Side-chain swaps in a minibinder against the ribonuclease P protein component

The target is the ribonuclease P protein component from Brevibacterium.

Target sequence: MLPARNRIRRPEDFKRIFRSGRKAGSQTLVVHADLDTAHAPRVGFIVSKAVGNAVTRNLVKRRLRAISAELIDQLRGDYVIRAHPKAAHSDYAELKDSVQTALQRIHADQRL

Starting binder sequence: SEEAIEKFIKAFVKKVKKYGGPDSIEEKVDLFEEYIKENLGDGVSEEMRDELVDKFLIILFSQ

Predicted starting complex, target first:
Amino acid sequence: MLPARNRIRRPEDFKRIFRSGRKAGSQTLVVHADLDTAHAPRVGFIVSKAVGNAVTRNLVKRRLRAISAELIDQLRGDYVIRAHPKAAHSDYAELKDSVQTALQRIHADQRL
Amino acid sequence: SEEAIEKFIKAFVKKVKKYGGPDSIEEKVDLFEEYIKENLGDGVSEEMRDELVDKFLIILFSQ
């Protein structure tokens, strides 16, 4: 669903995004962002074993990729989404709402 | 305190850098979560654990 060209996989890209310091989160996930990059939007994912077993982690990752693809036109840079354990107990609509709320907070914070 | 939390995390980051750690970010998070368990016990709330992991990643990538 999310094309490879819109995926962050390189450690250096994760490092740069986290260094930017821009983030917003909830009980289900946190989003880090490096806004207004010169390339098309990209999204990376971190889903640790605290979220669940391999089946559960793959499901959460797949949902977050699908959500990111649905929201791609709202993105303005590079993002990393890290799932919290509660993401395993959230349905698709709840996860999407969490991502959208985090994006709204991140984008509202860029006024200066 | 925020300073105590930062020192706790930096001690782990130094250990990982000195002796080498797992290659993937997800594996680094897994290892840090084990460090939390070993040093702070099982009584740490899920909210605190998530906050500690977030701070860990920020510090890890800021070096």

Nothing here is measured, and every structure and outcome is a computed prediction.

The first mutant is F61L+S62Q, in the binder's third helix. Phe61 rests on the target's Lys15 and Phe18 and hydrogen-bonds through its backbone to Arg19, which Ser62 only grazes. Swap these in and the binder is predicted to end up much weaker. No reliable binding pose emerges, so there are no new contacts to inspect, and either swap could be responsible. The starting design remains the running best.

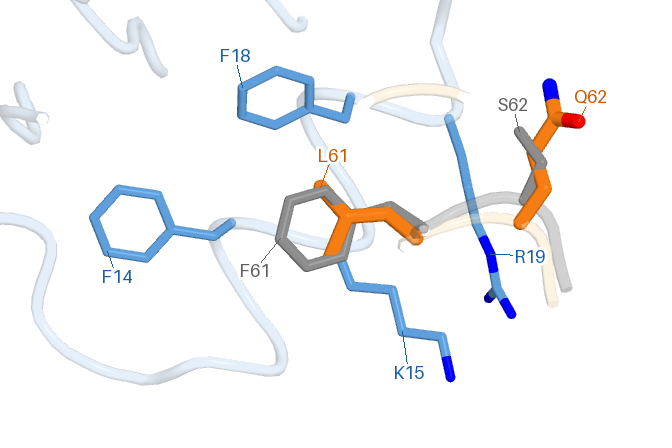
F61L+S62Q laid onto the earlier pose near Phe14, Lys15, Phe18 and Arg19, with old side chains gray, new ones orange and target residues blue. In every panel, a dashed line is a polar contact in that particular model; the text goes by what most predictions agree on, which may be fewer bonds.

In E33F+Q63Y, the binder's Glu33, in the second helix, gives up a hydrogen bond to the target's Ser48, and the terminal Gln63 a faint contact with Lys15 and Arg19. The pair is expected to lower affinity for the target. Phe33 lies against the target's Ala50, Tyr63 finds no lasting partner, and Phe61 loses its bond to Arg19. A ring against a small alanine may be poor compensation for the lost hydrogen bonds.

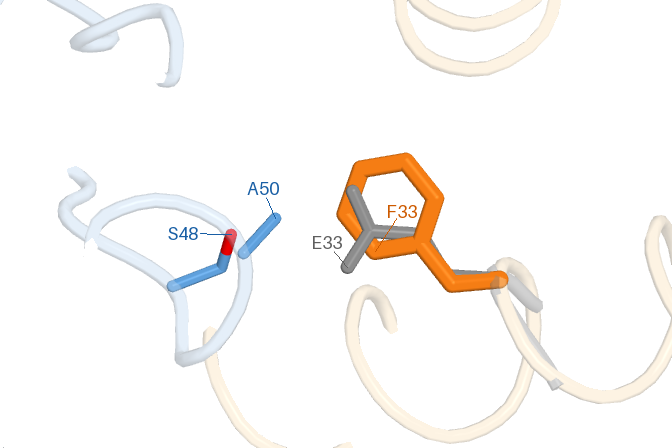
E33F beside the target's Ser48 and Ala50.

D30N+L60Y changes the binder's Asp30, which leans on the target's Lys49 and hydrogen-bonds to its backbone, and Leu60, which has no stable target contact. When these swaps are applied, binding should strengthen, according to the prediction, and the mutant becomes the running best. Asn30 keeps the aspartate's contacts, Tyr60 stays unengaged, and the binder's Asp54 now also meets the target's His32. The contacts do not show which swap helps, though a charge at position 30 is evidently dispensable.

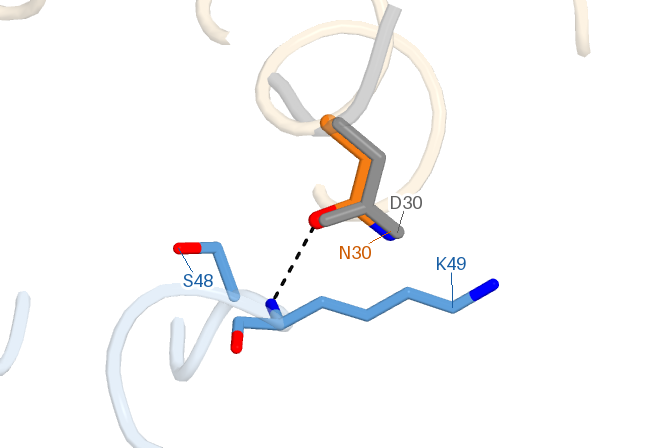
D30N beside the target's Ser48 and Lys49.

F61M+S62K returns to the binder's Phe61, seated on the target's Lys15 and Phe18, and Ser62, at the edge of Arg19. With these swaps, the modelled binder ends up far weaker than the running best. Met61 reproduces the phenylalanine's contacts and Lys62 holds nothing, while the binder's Asp50 loses a salt bridge to the target's Arg82 and Asp54 leaves His32. An added lysine may be unwelcome near such a basic surface, but its effect is not isolated.

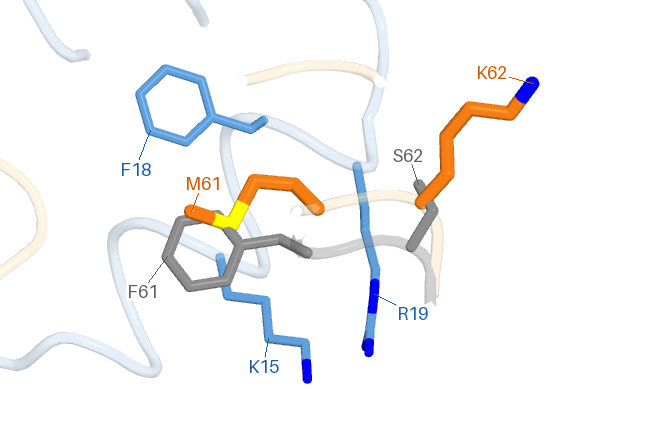
F61M+S62K near the target's Lys15, Phe18 and Arg19.

E26K+D54N replaces acidic residues on two binder helices. Glu26 touches the target's Ile46 and Val47, hydrogen-bonds to the Val47 backbone and pairs with Lys61. Asp54 lies against Lys23, Val30 and His32, forming salt bridges with Lys23 and Arg82. The swaps are expected to lower affinity sharply. The complex has no dependable pose, plausibly because both charge pairings are removed and a lysine is set opposite the target's Lys61.

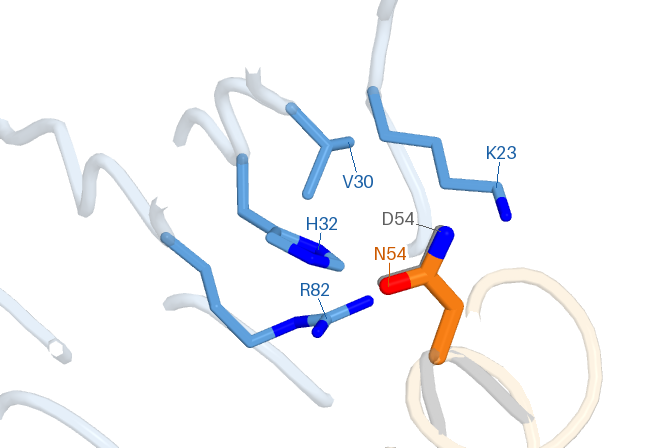
D54N laid onto the earlier pose near the target's Lys23, Val30, His32 and Arg82.

I25V+N30F alters the second helix, where the binder's Ile25 nestles against the target's Phe14 and Ile46, and Asn30 bonds to the Lys49 backbone. Once it is applied, predicted binding weakens greatly, and the binder finds no convincing placement. Phenylalanine cannot make a side-chain hydrogen bond and may crowd this spot, although the shorter valine could also contribute.

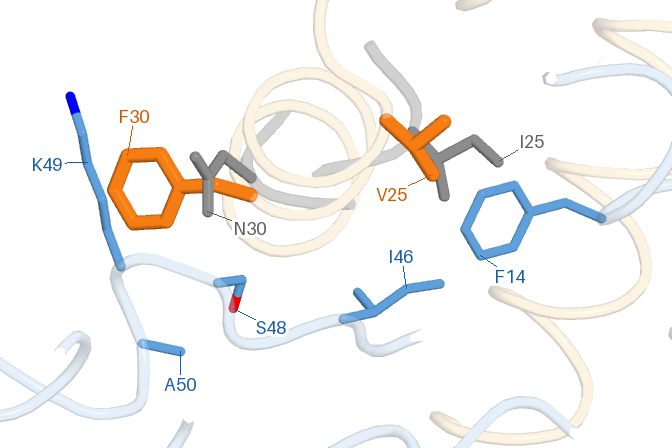
I25V+N30F near the target's Phe14, Ile46, Ser48, Lys49 and Ala50.

N30Y+I58Y puts tyrosines in place of the binder's Asn30, on the target's Lys49, and Ile58, which just brushes Phe18. Swap them in and the computed result is a much weaker binder. Again the pose is unresolved. An aromatic ring at position 30 is common to this mutant and the previous one, which casts suspicion on it without proving the case.

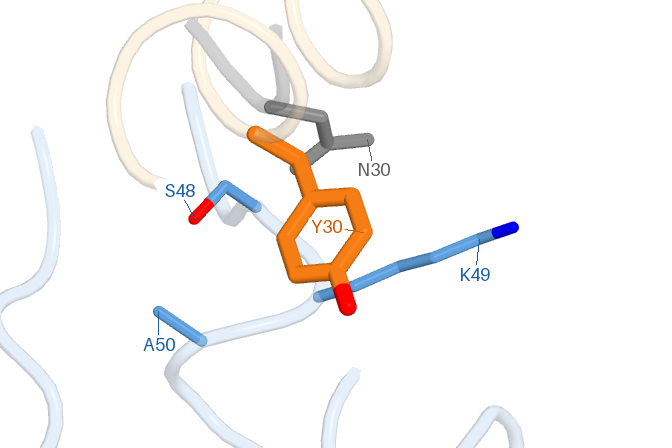
N30Y beside the target's Ser48, Lys49 and Ala50.

D50N+I58N lies in the third helix. The binder's Asp50 holds the target's Arg82 by a backbone hydrogen bond and a salt bridge, and both touches and hydrogen-bonds to His84, while Ile58 skims Phe18. This pair is expected to raise affinity, and it is carried into the running best. Asn50 retains everything but the salt bridge, and Asn58 lightly meets Phe18 and Lys23. The binder's Glu46 gains the target's Pro85 and Phe61 gains Phe14, while Asp54 loses its Lys23 salt bridge and His32 contact. The helix may settle more favorably, but neither swap can be credited alone.

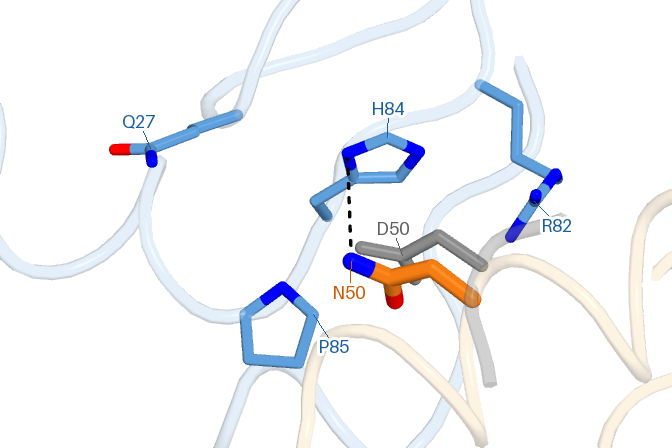
D50N near the target's Gln27, Arg82, His84 and Pro85.

E46V+F61E changes both ends of that helix. The binder's Glu46 sits on the target's Pro85 and hydrogen-bonds to the Lys86 backbone, and Phe61 covers Phe14, Lys15 and Phe18. When these swaps are applied, modelled binding weakens severely. Val46 detaches and Glu61 hardly reaches Lys15 and Phe18. The binder's Ile25 gains Phe18 and Asp54 regains Lys23, but its Lys28 comes near the target's like-charged Lys15. Loosening both ends, with a carboxylate beside an aromatic patch, probably outweighs the gains.

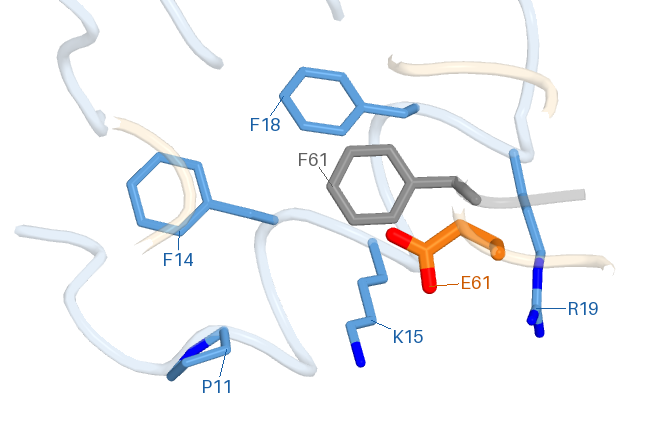
F61E near the target's Pro11, Phe14, Lys15, Phe18 and Arg19.

N30Q lengthens by one methylene the binder's Asn30, which now fits against the target's Ser48 and Lys49 and bonds to the latter's backbone. Swap in glutamine and the binder is predicted to end up far weaker. Gln30 keeps the Lys49 contacts but no longer rests on Ser48, and Asp54 recovers its salt bridge to the target's Lys23. The contact changes are small for so large a drop, but with the amide unchanged, side-chain length is the likely issue.

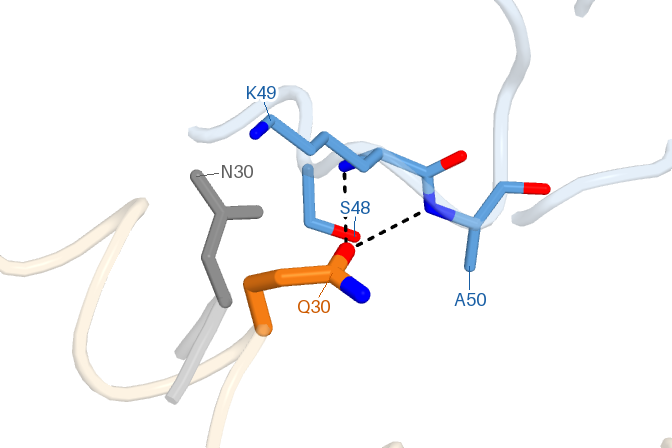
N30Q beside the target's Ser48, Lys49 and Ala50.

N50R replaces the binder's Asn50, which hydrogen-bonds to the target's Arg82 and His84 and lies against the histidine. It is expected to lower affinity for the target. Arg50 touches Gln27 and His84 but makes neither bond, a loss not offset by Asp54 pairing with the target's Lys23 or Leu57 reaching Arg82. A long, positive side chain near Arg82 probably suits this site less well than a compact aspartate or asparagine.

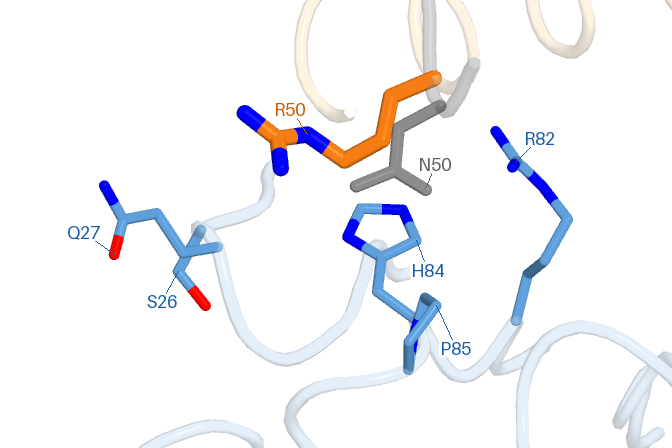
N50R near the target's Ser26, Gln27, Arg82, His84 and Pro85.

N30Y, this time alone, removes the binder's asparagine from the target's Ser48 and Lys49. When it is applied, the computed interaction weakens greatly. Tyr30 touches Lys49 and reaches the target's Arg57 with a hydrogen bond, while the binder's Glu33 moves onto Ser48 and Lys49 and takes over the backbone bond. Meanwhile Glu26 loses its packing against the target's Val47, and Asn50 and Val53 let go of Arg82. The ring seems to shift the binder, so new local contacts cost established ones elsewhere.

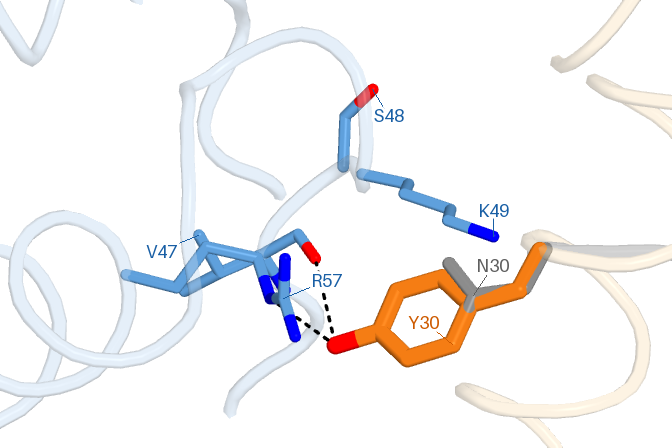
N30Y near the target's Val47, Ser48, Lys49 and Arg57.

E26K+V53H changes the binder's Glu26, anchored on the target's Val47 and Lys61, and Val53, which rests on Arg82. With both swapped in, the predicted binder ends up much weaker and lacks a credible pose. Both mutants carrying Lys26 behave this way, consistent with repulsion from the target's Lys61, though the bulkier His53 may do harm of its own.

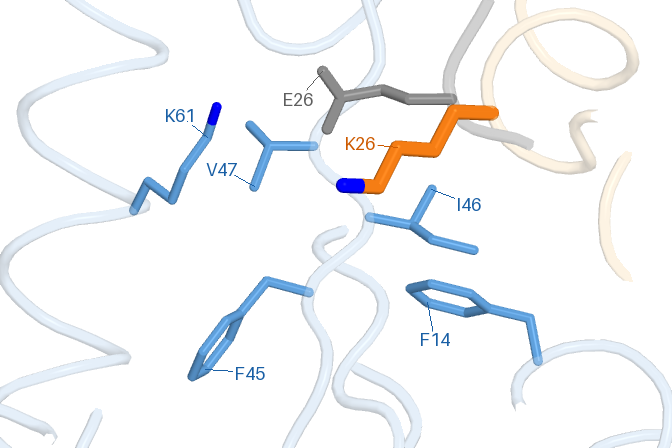
E26K near the target's Phe14, Phe45, Ile46, Val47 and Lys61.

F61G strips the side chain from the binder's Phe61, which covers the target's Phe14, Lys15 and Phe18. The swap is expected to raise affinity, and the mutant becomes the running best. Gly61 restores the backbone hydrogen bond to Arg19 seen in earlier designs. The binder's Asn58 now bonds to the Phe18 backbone, Ile25 meets Phe18 itself, and Asp54 settles against Lys23. Removing bulk may let the helices approach more closely, an opening that leucine, methionine and glutamate would not offer.

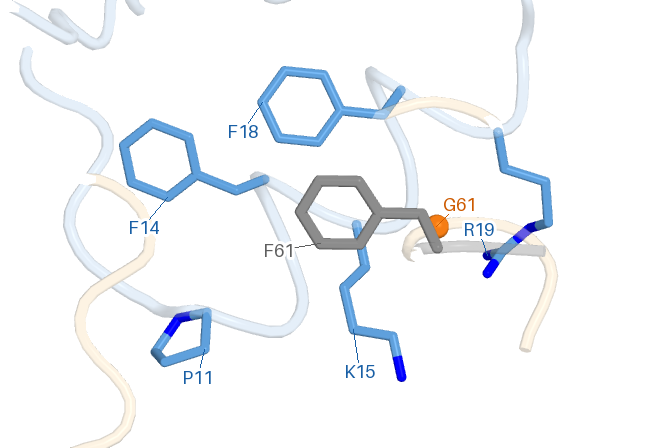
F61G near the target's Pro11, Phe14, Lys15, Phe18 and Arg19.

K10E+I25V combines a charge reversal at the binder's Lys10, in the first helix and free of steady target contacts, with a trim of Ile25, which lies on the target's Phe14, Phe18 and Ile46. When it is applied, predicted binding should persist essentially unchanged, and the running best stays as it is. Glu10 remains unengaged, while Val25 keeps both phenylalanines and trades Ile46 for Pro11. Either branched side chain seems to serve, which points to Phe30 as the problem in I25V+N30F.

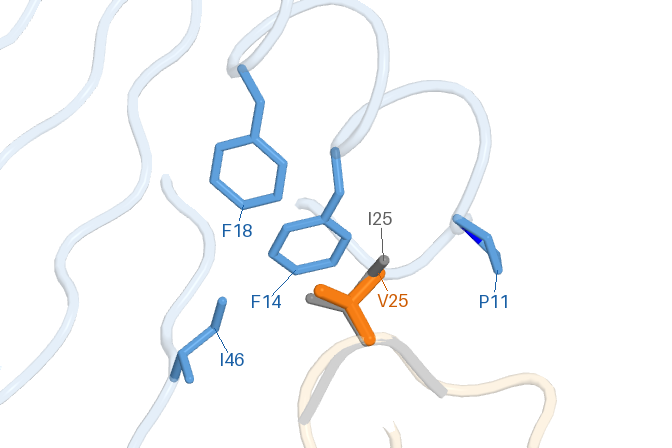
I25V near the target's Pro11, Phe14, Phe18 and Ile46.

E33M+L57G removes the hydrogen bond from the binder's Glu33 to the target's Ser48 and the contact of Leu57 with Phe18. Swap these in and the model gives a far weaker binder, with no trustworthy pose. Either loss could matter, and a glycine within the third helix may also destabilize it more than one near its end does.

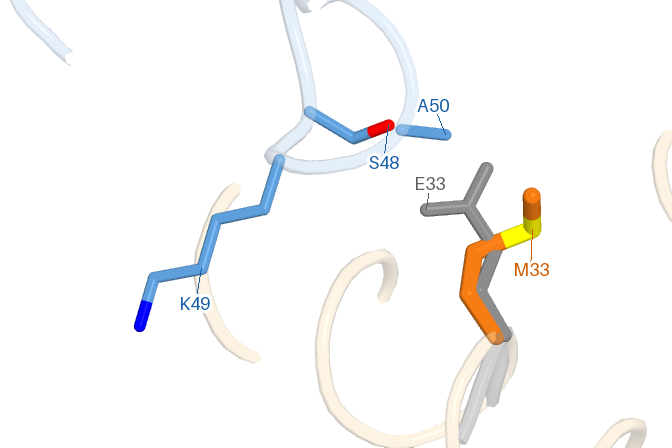
E33M laid onto the earlier pose near the target's Ser48, Lys49 and Ala50.

L57W enlarges the binder's Leu57, which sits against the target's Phe18. It is expected to lower affinity substantially. Trp57 touches Phe18 and Ile46, and Ile25 gains the target's Pro11, but Asp54 no longer lies against Lys23 and Asn58 loses its bond to the Phe18 backbone. The indole probably props the helix away, undoing contacts that arrived with Gly61.

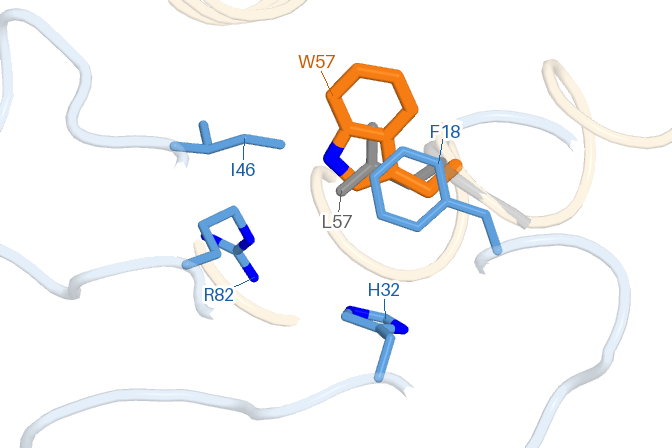
L57W near the target's Phe18, His32, Ile46 and Arg82.

V44L+D54T changes the binder's Val44, a loop residue with no regular target contact, and Asp54, which lies on the target's Lys23 and forms salt bridges with it and Arg82. When it is applied, modelled binding stays about the same, and the swaps are not retained. Leu44 makes no lasting contact, Thr54 touches Lys23 and hydrogen-bonds to Arg82, and Leu57 also reaches Arg82. A small neutral polar residue can apparently stand in for the acid, suggesting that Lys26 was the larger problem in E26K+D54N.

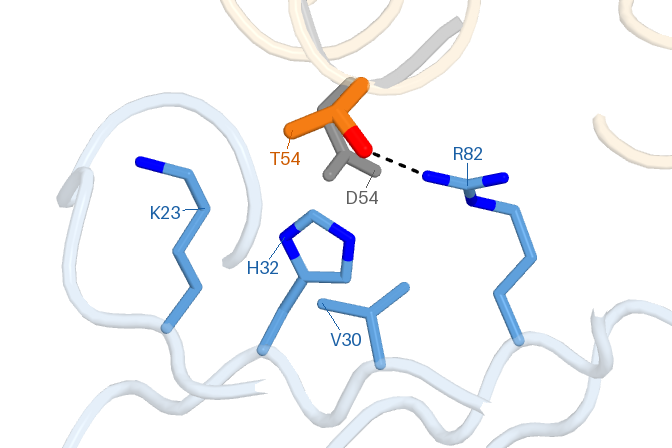
D54T near the target's Lys23, Val30, His32 and Arg82.

N58I restores the starting residue in place of the binder's Asn58, which hydrogen-bonds to the backbone of the target's Phe18. Swap it in and the binder is predicted to bind much like the running best, which is kept. Ile58 leans on the target's Lys23 and Asp54 gains Val30, so packing may make up for the missing bond.

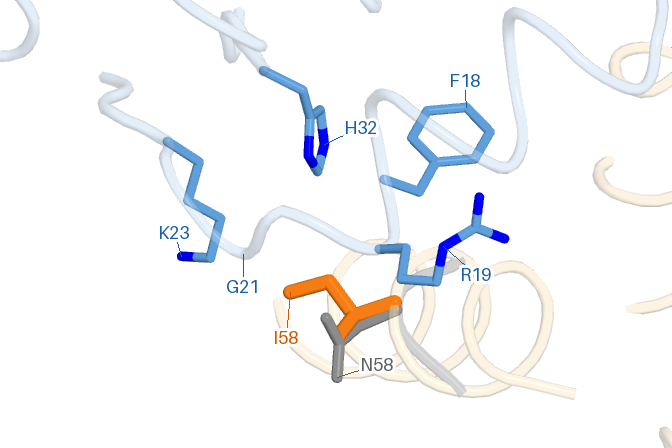
N58I near the target's Phe18, Arg19, Gly21, Lys23 and His32.

The best design overall carries D30N+D50N+I58N+L60Y+F61G. It is predicted to bind far better than the starting design, with a confidently modelled interface in which Tyr60 now rests on the target's Lys15.

Final binder sequence: SEEAIEKFIKAFVKKVKKYGGPDSIEEKVNLFEEYIKENLGDGVSEEMRNELVDKFLNIYGSQ

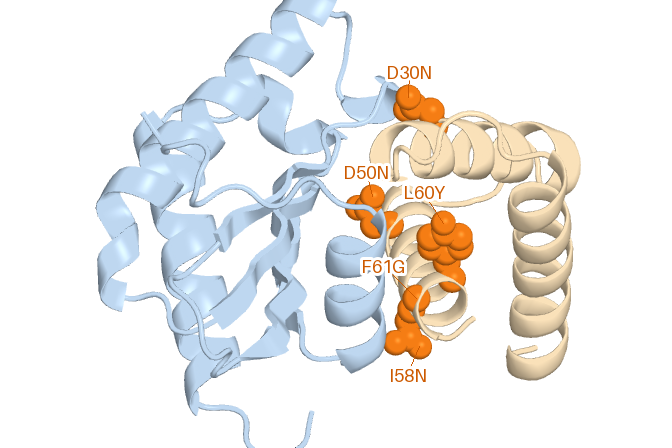
The whole final complex, with the target pale blue, the binder pale orange and side chains that differ from the start as orange spheres.

The predictions favor a binder that meets this basic target with its second and third helices. In the second, they favor isoleucine or valine at position 25 against the target's Phe14 and Phe18, glutamate at 26 for the Val47 backbone and Lys61, and a short polar residue at 30, asparagine in the best design, for the Lys49 backbone. Glu33, bonded to the target's Ser48, appears worth keeping, although it was never changed alone.

In the third helix, they favor a compact hydrogen-bonding residue at position 50 for the target's Arg82 and His84, aspartate or threonine at 54 between Lys23 and Arg82, and leucine at 57 on Phe18. Position 58 accepts asparagine or isoleucine, and glycine is preferred at 61, where the binder's backbone bonds to the target's Arg19. The binder's Glu46 and Val53 add contacts with Pro85 and Arg82, but their individual worth is untested.

The predictions disfavor longer or aromatic side chains at binder position 30, tryptophan at 57, arginine at 50 and, on the evidence of paired swaps, lysine at 26. Overall they reward a close fit that preserves backbone hydrogen bonds more than added bulk or additional salt bridges.